The target is a bacterial FHA domain-containing protein: MRCTSCGSENGSNAKFCSQCGTPLNFESTATMQLDVSDTSDRLLRPIDAATVDALPSGNGMLVVQRGPGAGQRFLLDEDLVTVGRHPESNIFLDDVTVSRRHAEFRRTEDTFAVSDAGSLNGTYVNRDRIDRVLLKDGDEVQIGKFKLVFYSGHGDQ

The starting design is a 66-residue minibinder: RHMTEDQIQDVIDQIRYAMREFERYGYFPDPEIPRNIRNFLRRHGYPEEGFLSEEDVRYLYRLIRQ

The site is built from the target's loops. It offers positive charge from R85, R100, R101, R129 and K145, nonpolar surface at V96 and L120, and polar groups at H86, T97, S99, N121 and the backbone of G118. The binder faces it with helices 1 and 2. All structures and binding effects described here come from computation, and none has been measured at the bench. Each trial makes one swap in the parent sequence, meaning the best design so far, and is judged against it.

Trial 1 makes the swap V11F in binder helix 1, where the valine just grazes target L120. The change is predicted to impair binding severely. The variant has no reliable binding pose, which suggests that an aromatic ring is too large for this spot.

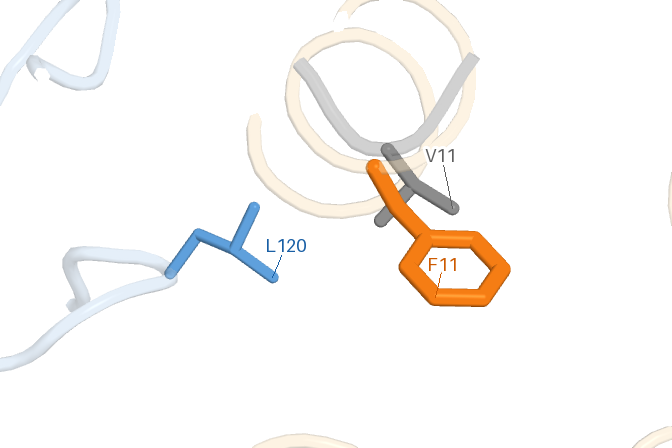
V11F beside target L120, with the old side chain in gray, the new one in orange and the target in blue. These views use one predicted model apiece and draw its polar contacts as dashes; the text follows the consensus of the predictions, so the two can differ.

Binder D6, also in helix 1, rests against target R100 and forms a salt bridge with R101. Trial 2 tests D6A, and the predicted effect is strongly negative. The binder can no longer be placed with confidence, probably because alanine has no charge to offer these arginines.

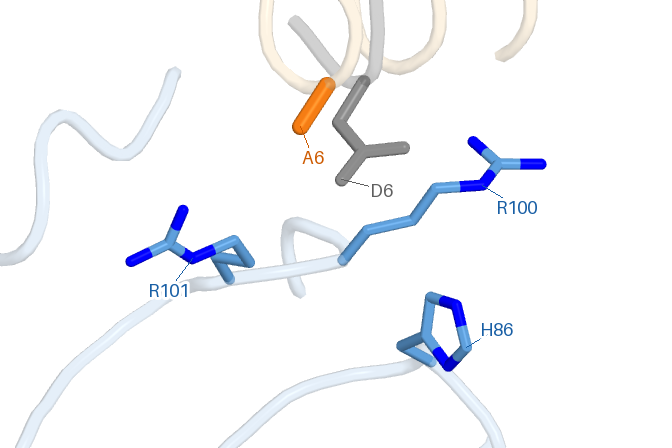
D6A with target H86, R100 and R101.

Trial 3 moves to helix 2 with N36M, replacing an asparagine that hydrogen-bonds to target N121. This is expected to reduce affinity sharply. No dependable complex emerges, and a likely cause is that methionine cannot reproduce the hydrogen bonding of an amide.

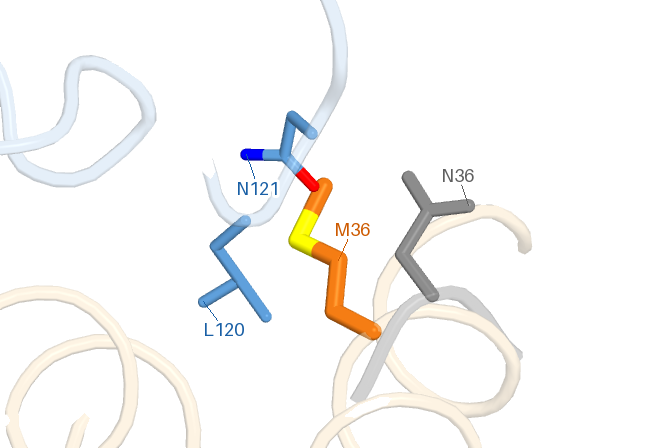
N36M on the parent's pose, with target L120 and N121.

In trial 4, N36T puts a small polar residue in place of the same partner of target N121. The swap is predicted to impair binding greatly, and the pose is again uncertain. Threonine can form hydrogen bonds, but its short, branched side chain may not reach the target.

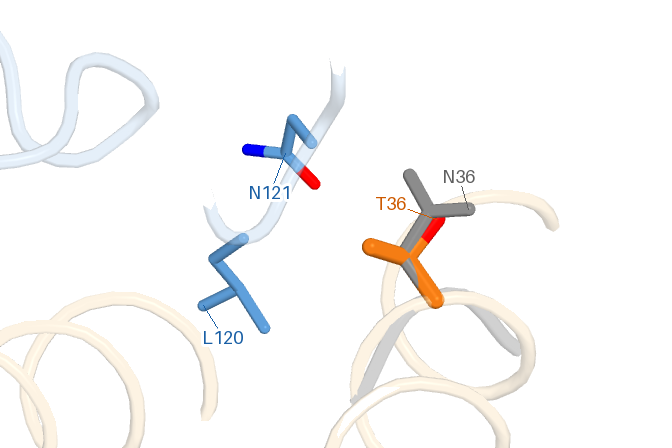
N36T on the parent's pose, with target L120 and N121.

Trial 5 returns to the binder's light contact with target L120, using V11Y. Its predicted effect is large and negative, with no convincing bound arrangement. Tyrosine fares like phenylalanine despite its hydroxyl, so their shared bulk is the likely problem.

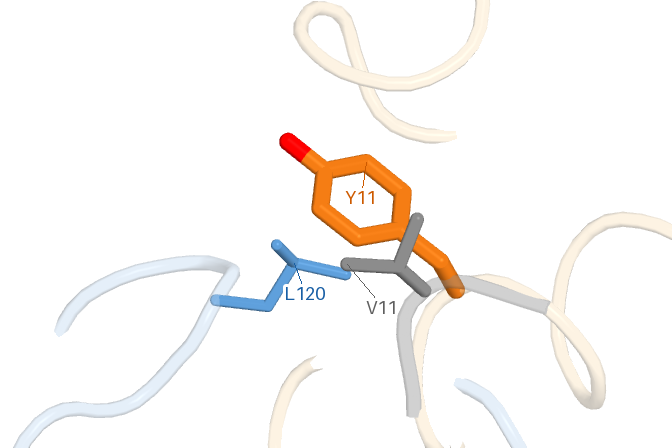
V11Y beside target L120.

Trial 6 is D10E in helix 1. The aspartate forms salt bridges with target R85 and R100, lies against S99 and R100, and hydrogen-bonds to the R100 backbone. The swap is expected to reduce affinity substantially. No trustworthy pose remains even though the charge is kept, so the extra methylene probably pushes the carboxylate out of register with its partners.

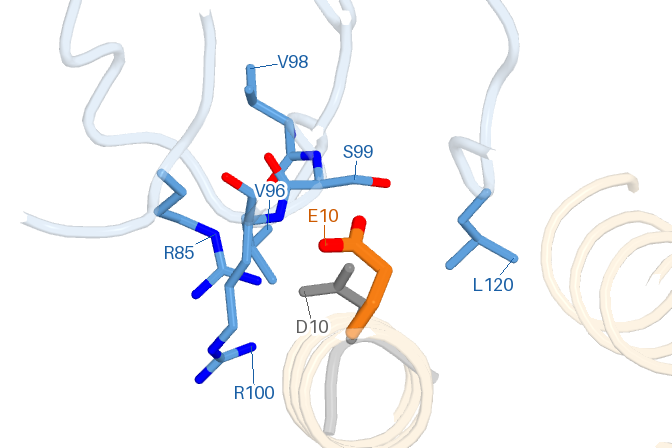
D10E on the parent's pose, near target R85, S99 and R100.

Further along helix 1, binder Q14 hydrogen-bonds to target N121 and the V96 backbone while leaning on L120. Trial 7 shortens it with Q14N, which is predicted to improve binding. Asparagine keeps those contacts, and binder N36 and I37 now pack against target N121 and L120, respectively. The shorter side chain may let helix 2 settle closer. Q14N enters the parent sequence.

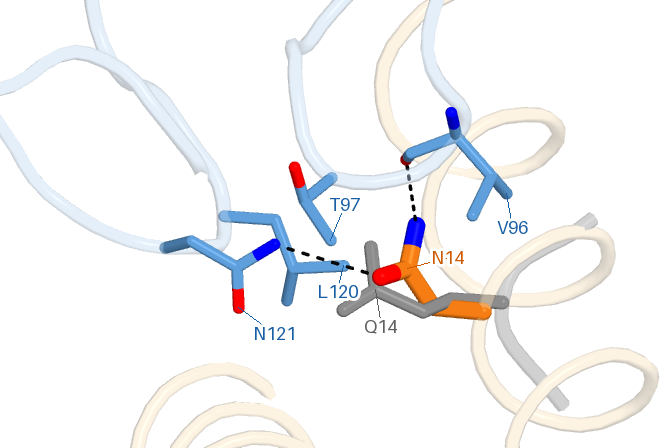
Q14N with target V96, T97, L120 and N121.

Trial 8 applies N36F to the asparagine that now both packs against and hydrogen-bonds to target N121. The predicted effect is strongly negative, and the binder's placement becomes doubtful. Phenylalanine adds bulk and removes the amide, and either could be responsible.

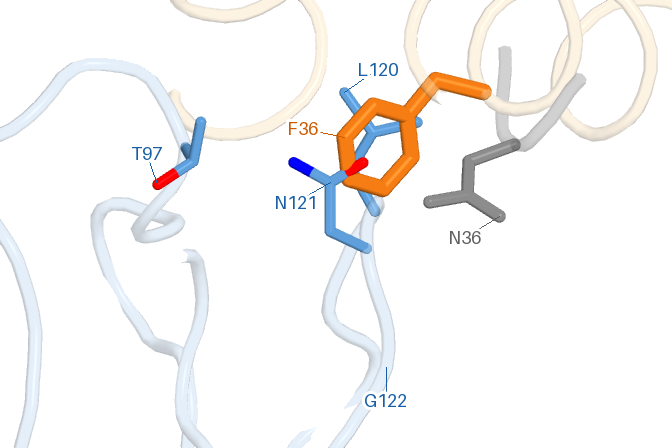
N36F on the parent's pose, with target T97, L120, N121 and G122.

Binder I33 in helix 2 only brushes target T97 and N121. Trial 9 swaps it as I33Y, a change expected to reduce affinity markedly. The tyrosine sits against target T97, while binder I37 loses its contact with target L120. The ring may disturb the seating of helix 2, although these contacts do not explain so large an effect.

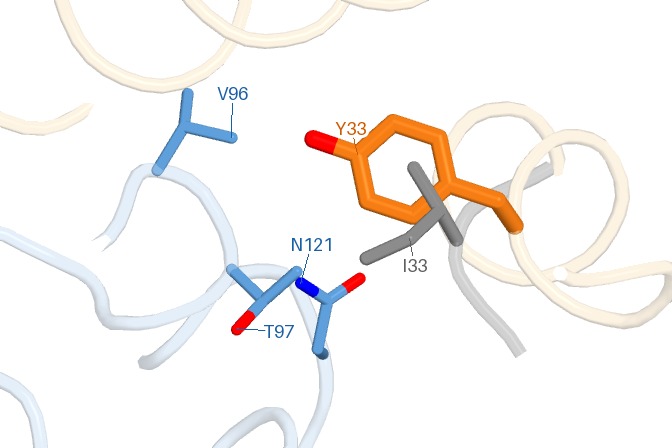
I33Y with target V96, T97 and N121, with the parent overlaid on the new pose.

Trial 10 makes the swap Y61E in helix 3, at a position with no lasting target contact. It is expected to enhance affinity. The glutamate makes no stable contact either, but the pose shifts. Added negative charge might suit this arginine-rich site from a distance, though the contacts give no direct explanation. Y61E joins Q14N in the parent sequence.

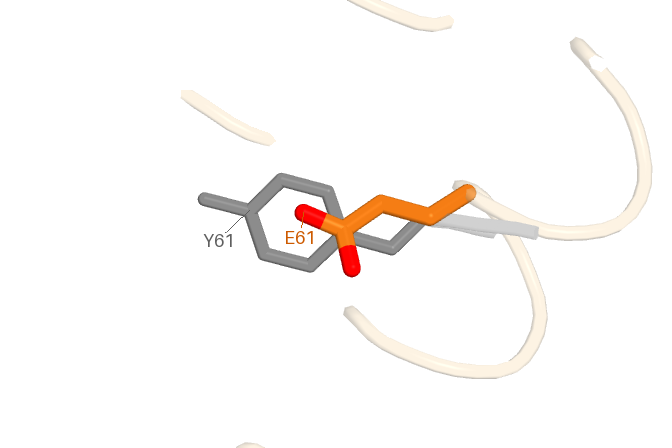
Y61E, with no target residue near enough to draw.

In trial 11, D10K reverses the charge of the binder residue that pairs with target R85 and R100. This is predicted to impair binding severely. No credible pose is found, presumably because lysine is repelled by the arginines and, like glutamate, is too long to match the fit of aspartate.

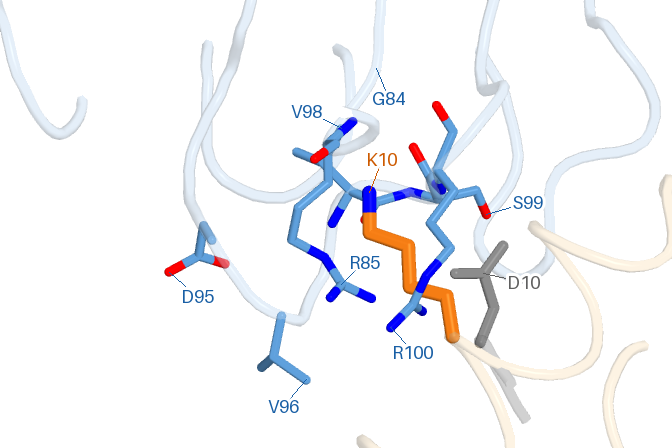
D10K on the parent's pose, near target R85, D95, S99 and R100.

Trial 12 tests D56Y in helix 3, where the aspartate has no consistent contact with the target. The predicted effect is positive. The pose shifts without the tyrosine gaining a steady partner, so the contacts leave the result unexplained. Because this swap removes a negative charge, it also cautions against reading Y61E purely through net charge. D56Y is carried forward.

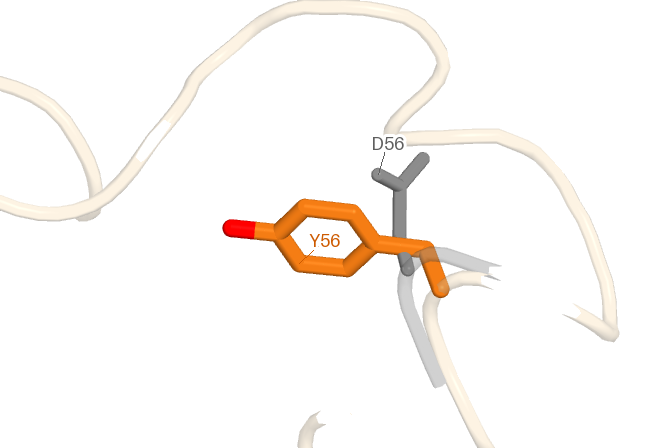
D56Y, with no target residue close enough to show.

Binder D30 lies in a loop and forms a salt bridge with target K145 in the current parent sequence. Trial 13, D30S, is predicted to leave binding about the same. Serine makes only glancing contact with the lysine, and the pose moves. The salt bridge may contribute little, or the movement may offset its loss. The parent sequence keeps D30.

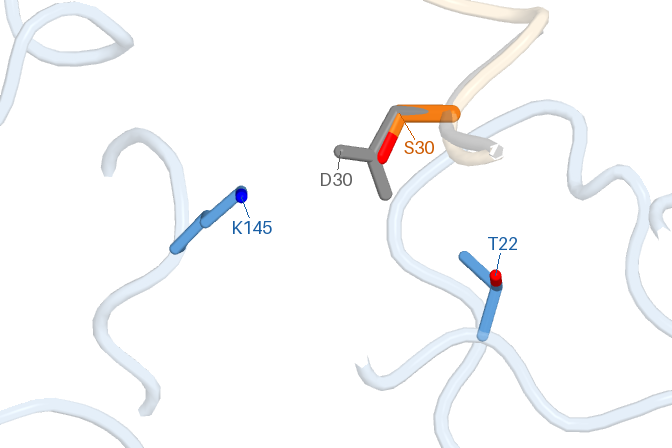
D30S with target T22 and K145, with the parent overlaid on the new pose.

Trial 14 introduces I33W where the isoleucine lightly touches target T97 and N121. Its predicted effect is roughly neutral. Tryptophan spreads across target T97, N121, G144 and K145. Binder F22 also gains contact with target C17 and S18, and binder Y27 with target F16. However, binder N14 loses its hydrogen bond to target N121, and binder D30 its salt bridge. The wider packing may repay a disturbance that tyrosine could not. I33 stays.

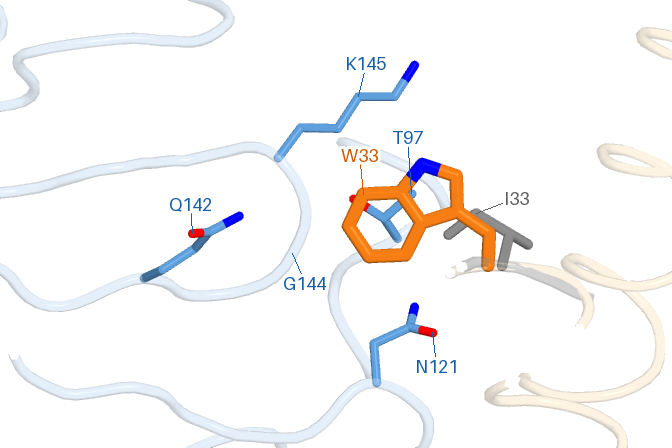
I33W with target T97, N121, G144 and K145, with the parent overlaid on the new pose.

With N36W, trial 15 again replaces the helix 2 amide that bonds to and rests on target N121. The swap is expected to reduce affinity greatly. Tryptophan still touches N121, but the hydrogen bond is gone, as are those from binder N14 to target N121 and from binder Y17 to target K145. Binder I37 also leaves target L120. Taken together, the swaps at position 36 suggest that both the size and the amide of asparagine matter.

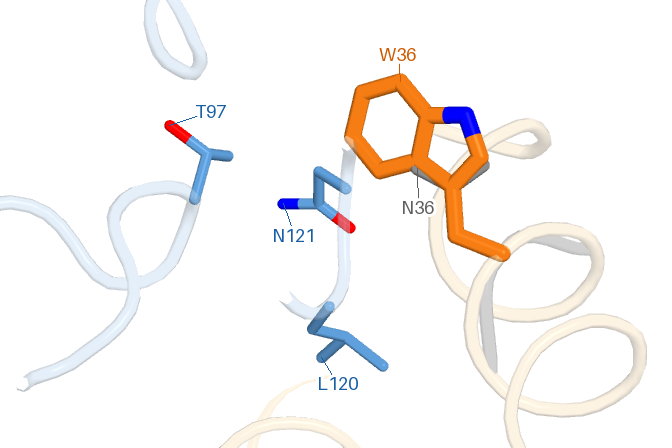
N36W with target T97, L120 and N121, with the parent overlaid on the new pose.

Trial 16 is N14S, trimming the residue that lies against target L120 and hydrogen-bonds to N121 and the V96 backbone. Predicted affinity is essentially unchanged. Serine merely skims V96 and L120, the pose shifts, and binder I37 no longer packs against L120. Since serine matches asparagine, which outranks glutamine, compactness may matter more here than the hydrogen bonds. The parent sequence retains N14.

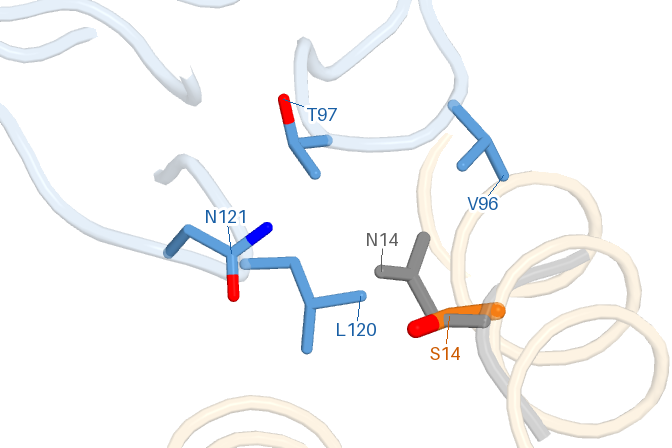
N14S with target V96, T97, L120 and N121.

The best design combines Q14N, Y61E and D56Y, has a confidently modelled interface, and is predicted to bind far better than the start: RHMTEDQIQDVIDNIRYAMREFERYGYFPDPEIPRNIRNFLRRHGYPEEGFLSEEYVRYLERLIRQ

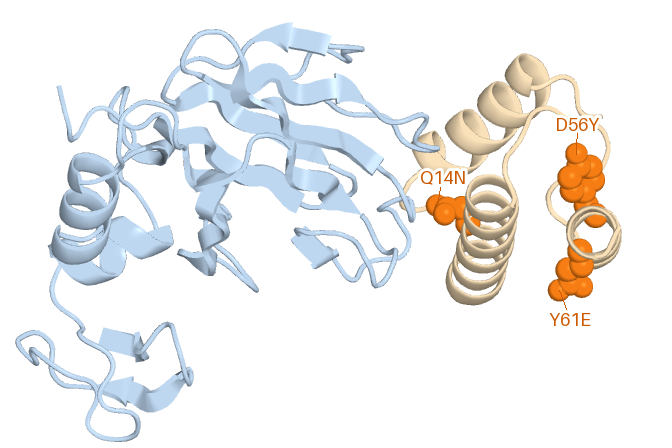
The whole final complex, with the target in pale blue, the binder in pale orange and the side chains changed by Q14N, D56Y and Y61E as orange spheres.

The predictions favor a binder whose helix 1 presents acidic side chains to target R85, R100 and R101. Binder D6 appears to need its charge, and D10 both its charge and its short length, while the untested D13 adds further salt bridges. Around target V96, L120 and N121, they favor compact binder residues: valine at 11, asparagine or serine at 14, and specifically asparagine at 36. Binder Y17, I37 and F40 supply packing against V96 and L120, though none was varied.

Away from the interface, E61 and Y56 in binder helix 3 are preferred for reasons that remain unclear. Serine at binder position 30 and tryptophan at 33 are tolerated without predicted gain, so more contact does not by itself mean a better design. The predictions argue against aromatic rings at 11, tyrosine at 33, removing the charge of D6, lengthening or reversing D10, and every tested replacement of N36.